Designing a minibinder against a ChrR-like cupin domain

A tryptophan, set in a strand among tyrosines and histidines, is the bulkiest residue at the site we will look at. It belongs to our target, a ChrR-like cupin domain-containing protein from Gammaproteobacteria.

The target sequence: MKTEMKRNMRTVTIICLLLSIPTLSESGDASKSGLTLTPEQLMWEPNPRVPGLGVARIISKGTEAGNYVYRVKFPKGRVVQAHSHPDDRTYTVLSGTWYVGWGEKFDESTLIALKPGSFYTEPAGVPHFISTPDGEAIVQITGVGPTTIHYIDDPAHASKK

Our starting binder, 63 residues long: SELIEAFLDFLDENLPGLKDMDQEEREKIIEKFKKLMAEKGIEVDEEEEEELEDILILYIIQV

This is the structural model for those sequences.
């Protein structure tokens, strides 16, 4: 039987998600209507180790088989070192300018600037890297799970310092 | 909050140098943390374990 302190820790993390996005708790629900979310209804899960970073999961956690949809918010100046995914992904830029480059090593000179409305694919296993030098950016990511990340180098170099 | 903070500290200390984060590796990371907590007399139940899995995913798969 878990203690009140353990429930408080889970409650604080999950309650921020549940209190702010009631419809996220119904993600994957087989209701009689489709899911609708306005930008204000999204629940951005912060990462306390990366100020300004957020993830808004819309469909699935991504670790299960099946369709997933989530959004990520990157703060200005974030760099994600070269990595790949086991699944095919699509990206749609919703806000700000998203920079993507292809290859096994971060190279600022090869970055491609993608404005809001831009679309791109990440084929399974293809190494790439990301940067947001101009400001905050938001993308929507879709694919068929399970998904994960495989860094080419040490993960300690995968985020902006 | 204390369990979550301990887990984040654990991840900061144990994820540098790992390149693959597939399901098997995530399960190993969670089990290693659970063992550490048990050594301190702290039991991690199923609901807490699911929460830790969510946190691990968010920690590593931001893009």
């Amino acid at each position: 039987m878990k203690t009140e302190m353990k429930r408080n820790m889970r409650t604080v993390t999950i309650i921020c998600l549940l209190l702010s996005i009631p419809t996220l708790s119904e993600s994957g629900d087989a209701s009689k209507s489709g899911l609708t979310l306005t930008p204000e209804q999204l629940m951005w899960e912060p990462n306390p180790r990366v100020p300004g970073l957020g993830v808004a999961r819309i469909i699935s956690k991504g670790t299960e088989a099946g369709n997933y949809v989530y959004r990520v918010k990157f703060p200005k100046g974030r760099v994600v070192q070269a990595h790949s995914h086991p699944d095919d992904r699509t990206y749609t830029v919703l806000s700000g300018t998203w920079y993507v480059g292809w290859g096994e090593k971060f190279d600022e000179s090869t970055l491609i600037a993608l404005k809001p409305g831009s679309f791109y694919t990440e084929p399974a296993g293809v190494p790439h890297f990301i940067s947001t030098p101009d400001g905050e950016a938001i993308v929507q990511i879709t694919g068929v799970g399970p998904t994960t990340i495989h860094y080419i180098d040490d993960p300690a170099h995968a985020s902006k310092k | 909050s204390e369990l979550i903070e301990a887990f984040l500290d654990f991840l900061d200390e144990n994820l540098p140098g790992l390149k693959d984060m597939d399901q098997e590796e995530r399960e190993k990371i969670i089990e290693k943390f659970k063992k550490l907590m048990a050594e301190k007399g702290i039991e991690v139940d199923e609901e807490e374990e699911e929460e830790l899995e969510d946190i691990l995913i968010l920690y590593i798969i931001q893009v």

Every structure and every effect on binding here is a prediction model's presumably sensible guess, and none is measured. Mutations are always in the binder, and each round is compared with the parent sequence, the best design so far.

1. We begin with L8Q+E51N+L58Y, in the first and third helices. The starting binder has no reliable placement on the target, so the old residues have no known partners. The predicted effect is negative. The mutant cannot be placed either, and we cannot single out a cause.

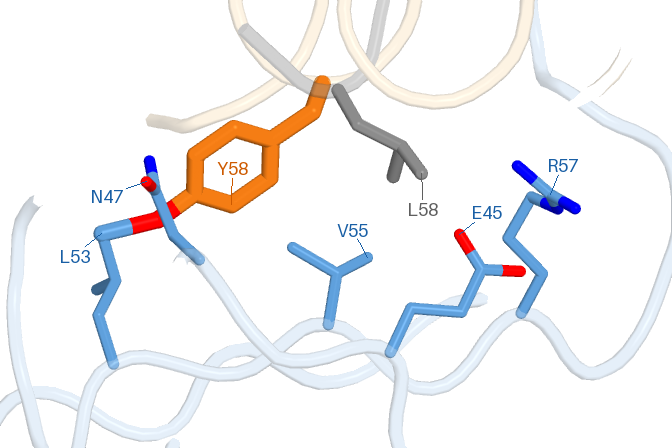
L58Y near the target's E45, N47 and V55, with the old side chain gray, the new one orange and target residues blue. The close-ups each come from a single predicted structure, whose polar contacts are dashed; a bond that most other predictions lack is treated as absent in the text.

2. K19R replaces a loop lysine that has no defined contacts. Predicted binding is about the same. The positive charge is preserved, and the binder's position remains uncertain.

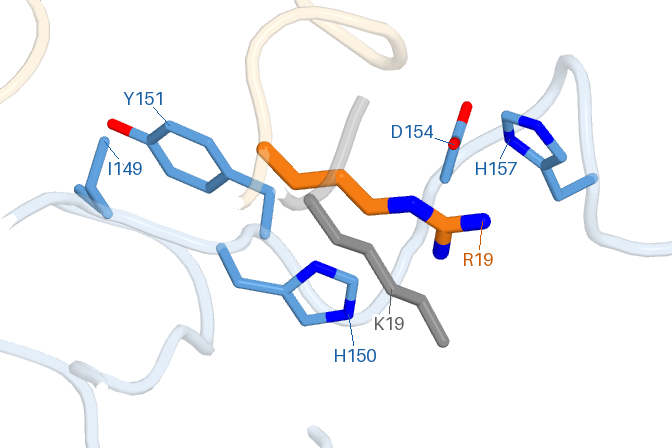
K19R near the target's H150, Y151 and D154, with the old binder laid onto the new pose.

3. P16R removes a proline, also unplaced, from the same loop. The mutation is predicted to be tolerated, with no real gain. The arginine only grazes the target's D154 and A156, probably too lightly to matter.

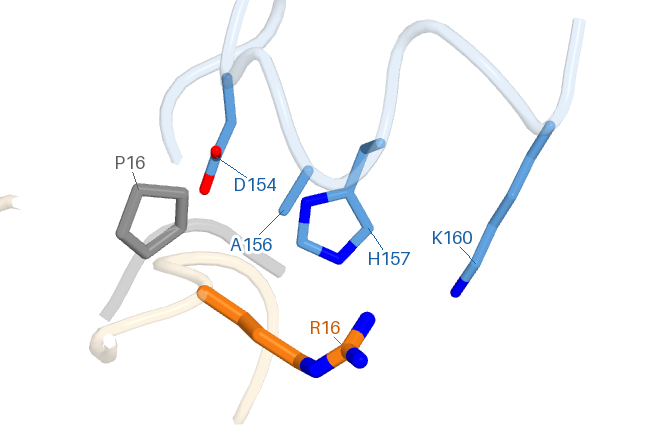
P16R near the target's D154 and A156, with the old binder overlaid.

4. I61N makes a greasy residue polar in the binder's C-terminal tail, where no partners are yet established. The mutant is predicted to bind more weakly. It still has no settled position, so losing hydrophobic surface is only a possible explanation.

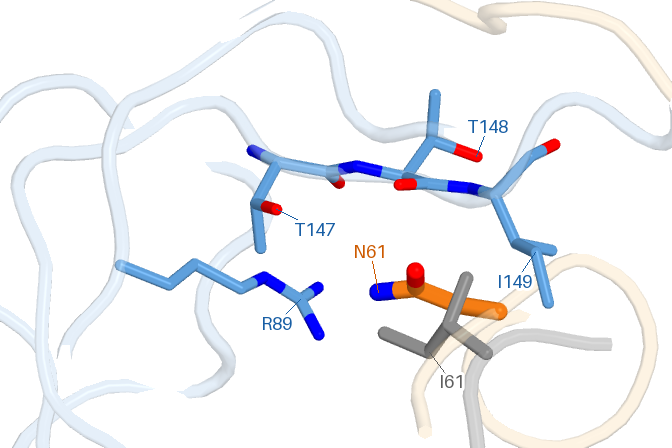
I61N near the target's R89, T147 and I149.

5. Next door, Q62L turns a polar residue with no assigned contacts into a hydrophobic one. The predicted effect is neutral. L62 does lie against the target's V72 and F74, and its backbone hydrogen-bonds to Y70 and R89, but this local fit apparently is not enough.

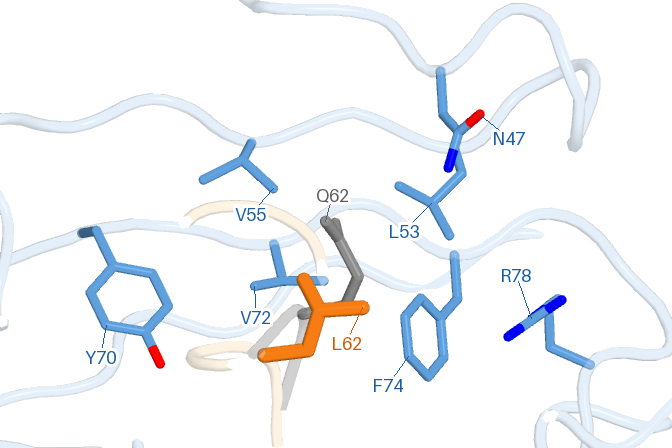
Q62L beside the target's Y70, V72 and F74.

6. L3F+E5F+K19A puts aromatic rings on the first helix and shortens the loop lysine, all at positions without known contacts. Predicted binding hardly moves. The extra hydrophobic surface finds no dependable place on the target.

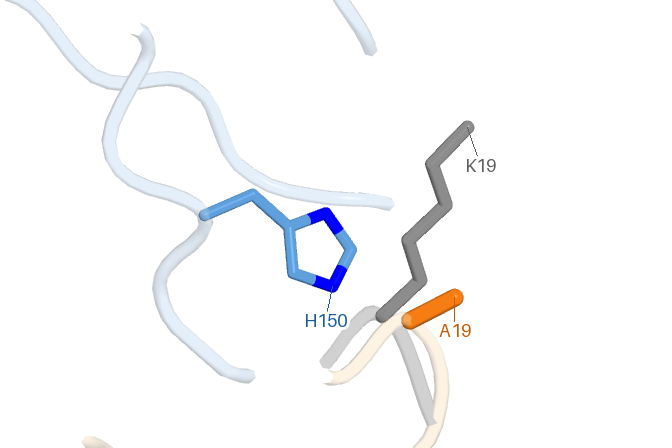
K19A near the target's H150, with the old binder overlaid.

7. E5R+I42T+E43A reverses a charge in the first helix and alters the loop before the third. Again, the old residues have no defined partners. The combination is predicted to make little difference, and the binder remains unplaced.

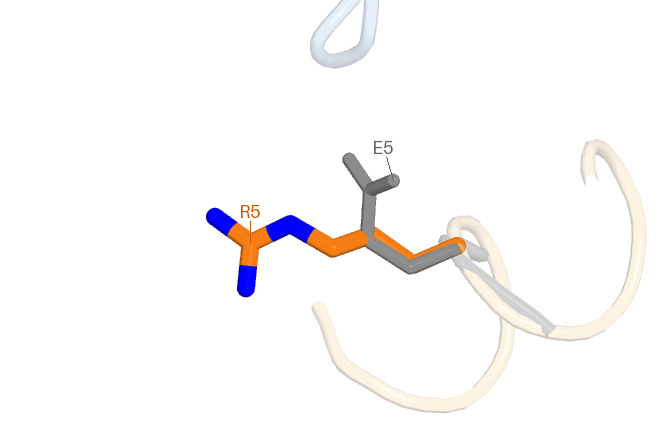
E5R with the old binder overlaid and no target residue close enough to draw.

8. M21F+I60V+Q62M changes an unplaced methionine in the first loop and two equally unplaced tail residues. Predicted binding is far stronger, and this becomes the parent sequence. F21 rests against the target's I149 and Y151, with its backbone bonded to T148. The backbone of V60 bonds to the target's Y151, while M62 lies along T147 and T148 and bonds through its backbone to Y70 and R89. Loop and tail now seem to grip the same stretch of target, though no mutation can take the credit alone.

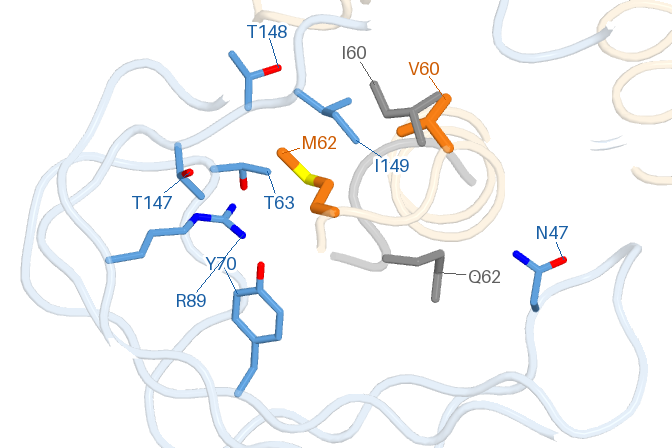
Q62M and I60V with the target's Y70, R89, T147, T148 and I149.

9. We try K19R on this parent. The lysine leans on the target's Y151, pairs with it backbone to backbone, and hydrogen-bonds to the backbone of I152. The predicted effect is negligible. Arginine keeps all of this and also reaches the target's D154. A bond between backbones presumably cares little which long side chain is attached.

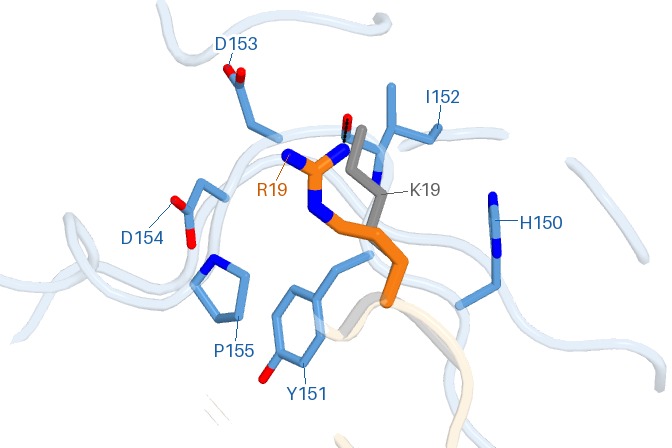
K19R beside the target's Y151, I152 and D154.

10. I57L moves the branch point of a third-helix side chain that touches the target's T63. The mutant is predicted to bind more tightly and is carried forward as the parent sequence. L57 still touches T63, and the differences lie nearby. The backbone of binder Y59 gains a bond to the target's N47, and binder I61 shifts from F74 to G54 and V55. Binder V60 loses its bond to Y151, and V63 its contact with V72. Leucine generally suits a helix better than isoleucine does, which may help reseat the tail.

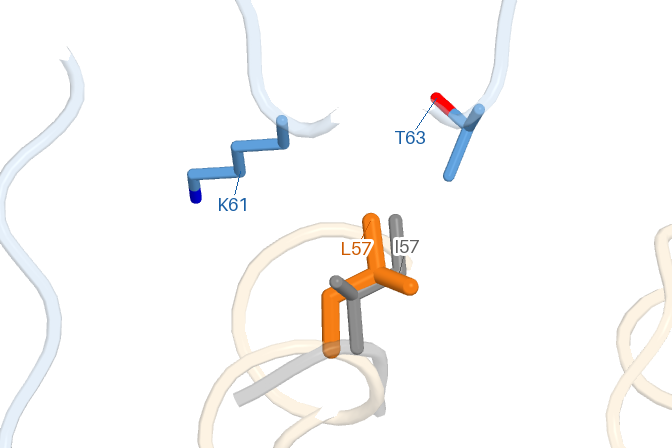
I57L beside the target's K61 and T63.

11. E5R+D22E+R26K comes next. E5 just brushes the target's R49, and R26 brushes T63 and T148. D22 sits against the target's T148 and bonds to it through its backbone. The predicted effect is strongly negative. R5 has no lasting partner, K26 remains peripheral, and E22 reaches the target's H150 but loses the bond to T148. Binder Y59 and I61 also give up their gains from round 10. The longer acid may unsettle the loop, or R5 may repel the target's R49; we cannot separate these.

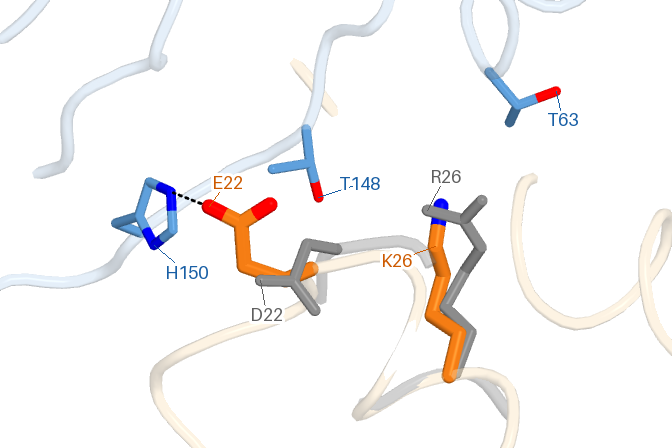
D22E and R26K near the target's T63, T148 and H150.

12. K19R returns on the current parent, where the lysine holds the target's Y151 by packing and backbone pairing. Predicted binding is essentially unchanged. Arginine preserves that hold, touches the target's D153 and bonds to the backbone of I152. Those additions seem to be worth little.

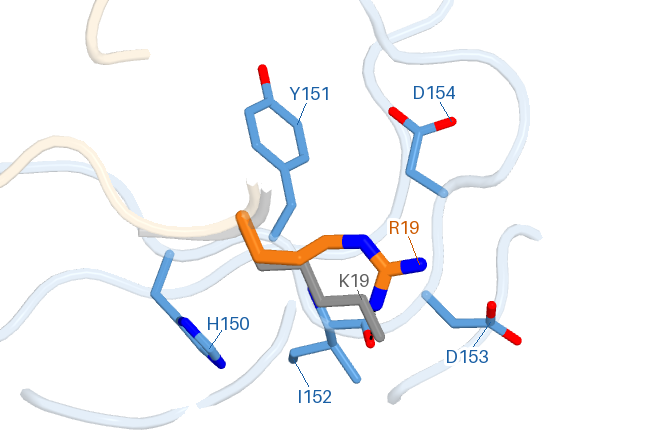
K19R beside the target's Y151, I152 and D153.

13. Now take L8V+K19R+M62L. L8 meets the target's P48 and R49, K19 holds Y151, and M62 lies along T147 to I149 with its backbone bonded to Y70 and R89. Together the mutations are predicted to be tolerated, without improvement. All three positions keep their partners, and R19 adds the target's D153 and D154, although binder Y59 slips off R49. Similar side chains can apparently do the same jobs here.

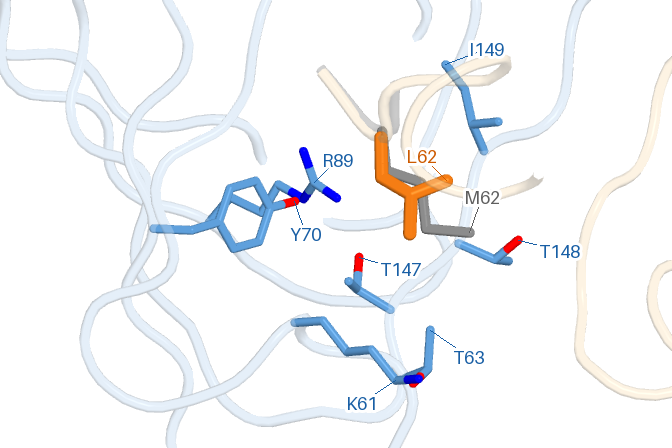
M62L among the target's Y70, R89, T147, T148 and I149.

14. E5D+R26K+I61L keeps each residue's chemical class. E5 and R26 make only glancing contacts, while I61 nestles against the target's L53, G54 and V55. This design is predicted to bind much more weakly. D5 and K26 have no steady partners, and L61 trades the target's G54 and V55 for F74. Farther away, binder F21 loses its contact with I149 and its bond to T148. The shape of residue 61 may matter, but mutations at 5 and 26 also accompanied the drop in round 11.

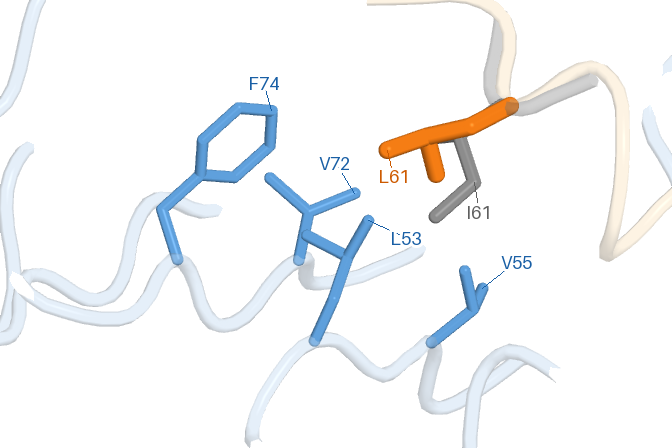
I61L among the target's L53, V55, V72 and F74, with the old binder overlaid.

15. K19R+D20N+M62L pairs two familiar mutations with one at D20, which touches and hydrogen-bonds to the target's H150. K19 starts on the target's Y151, and M62 along T147 to I149. The predicted effect is close to nil. R19 and L62 retain the old contacts, while N20 only skims the target's I149 and H150. Binder D22 takes over the bond to H150, which may compensate.

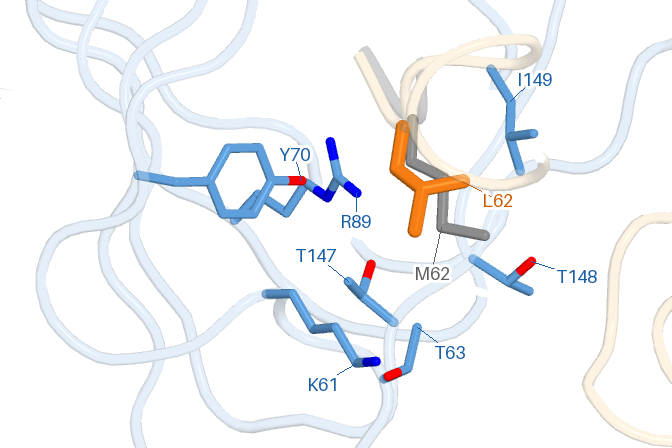
M62L near the target's Y70, R89 and T148, with the old binder overlaid.

16. D12N+F21L+Y59D involves three separate parts of the binder. D12 forms a salt bridge with the target's R49. F21 covers I149 and Y151, with backbone bonds to T148 and I149. Y59 lies against the target's P48 and R49 and bonds through its backbone to N47. The set is predicted to be severely damaging, and the binder can no longer be placed reliably. Losing a charge pair and two aromatic rings at once is a plausible cause, though their shares are unknown.

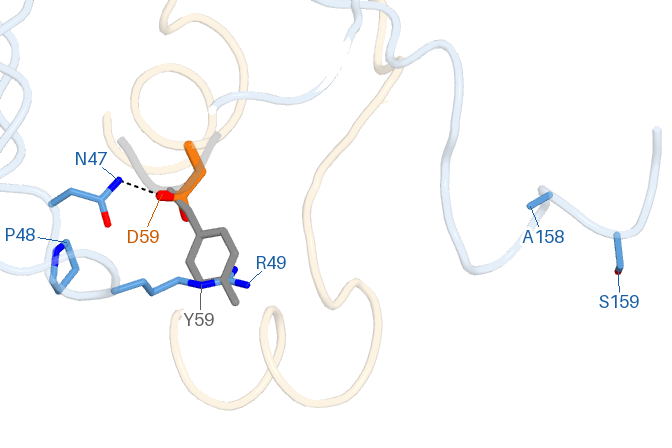
Y59D near the target's N47, P48 and R49.

17. In K19M+D20Q+I61A, the old residues engage the target's Y151, H150 and the L53 to V55 patch, respectively. Predicted binding is far weaker. M19 keeps the backbone pairing with Y151, and Q20 touches H150, whose hydrogen bond passes to binder D22. A61 scarcely reaches the target's N47 and L53, while binder M62 loses its bond to R89 and V63 leaves W98. Since similar loop changes were tolerated in round 15, the small alanine is the likeliest cause, though it was not tested alone.

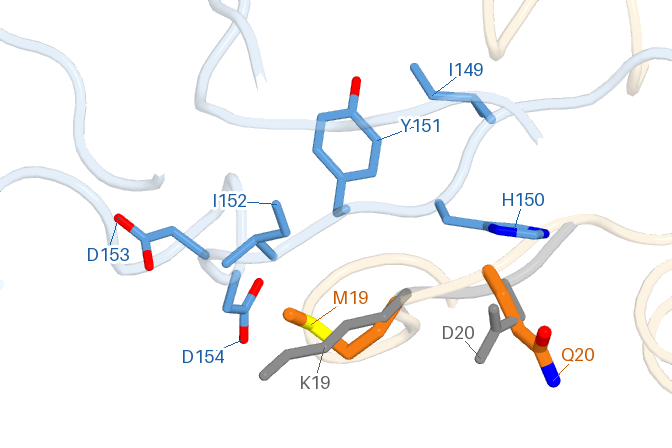
K19M and D20Q beside the target's H150, Y151 and I152.

The best design overall comes from round 10 and carries M21F+I57L+I60V+Q62M. It has a confidently modelled interface and is predicted to bind far more tightly than the start.

Its sequence: SELIEAFLDFLDENLPGLKDFDQEEREKIIEKFKKLMAEKGIEVDEEEEEELEDILLLYVIMV

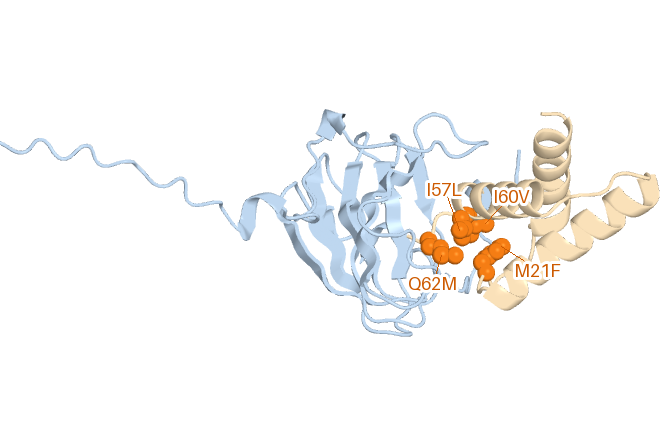
The final complex, with the target pale blue, the binder pale orange and side chains that differ from the start as orange spheres.

So what does this target want? The predictions favor a binder loop, residues 19 to 22, whose backbone bonds along the target's T148 to Y151. They favor phenylalanine at 21 against the target's I149 and Y151, and an aspartate within reach of H150. Lysine and arginine serve equally at 19. Around the target's P48 and R49, the favored design supplies the acids D9 and D12, a hydrophobic residue at 8 and the ring of Y59.

At the binder's far end, the predictions favor hydrophobic side chains: leucine at 57, leucine at 58 against the target's E45 and V55, isoleucine at 61, and methionine or leucine at 62. The terminal valine tucks against the target's F74, V80 and W98, with its backbone bonded to H85 and Y91.

The predictions argue against replacing I61, since every design that did so fared worse, and against stripping the charge at 12 together with the rings at 21 and 59. They also advise caution at 5, 22 and 26, although that evidence comes from combined mutations.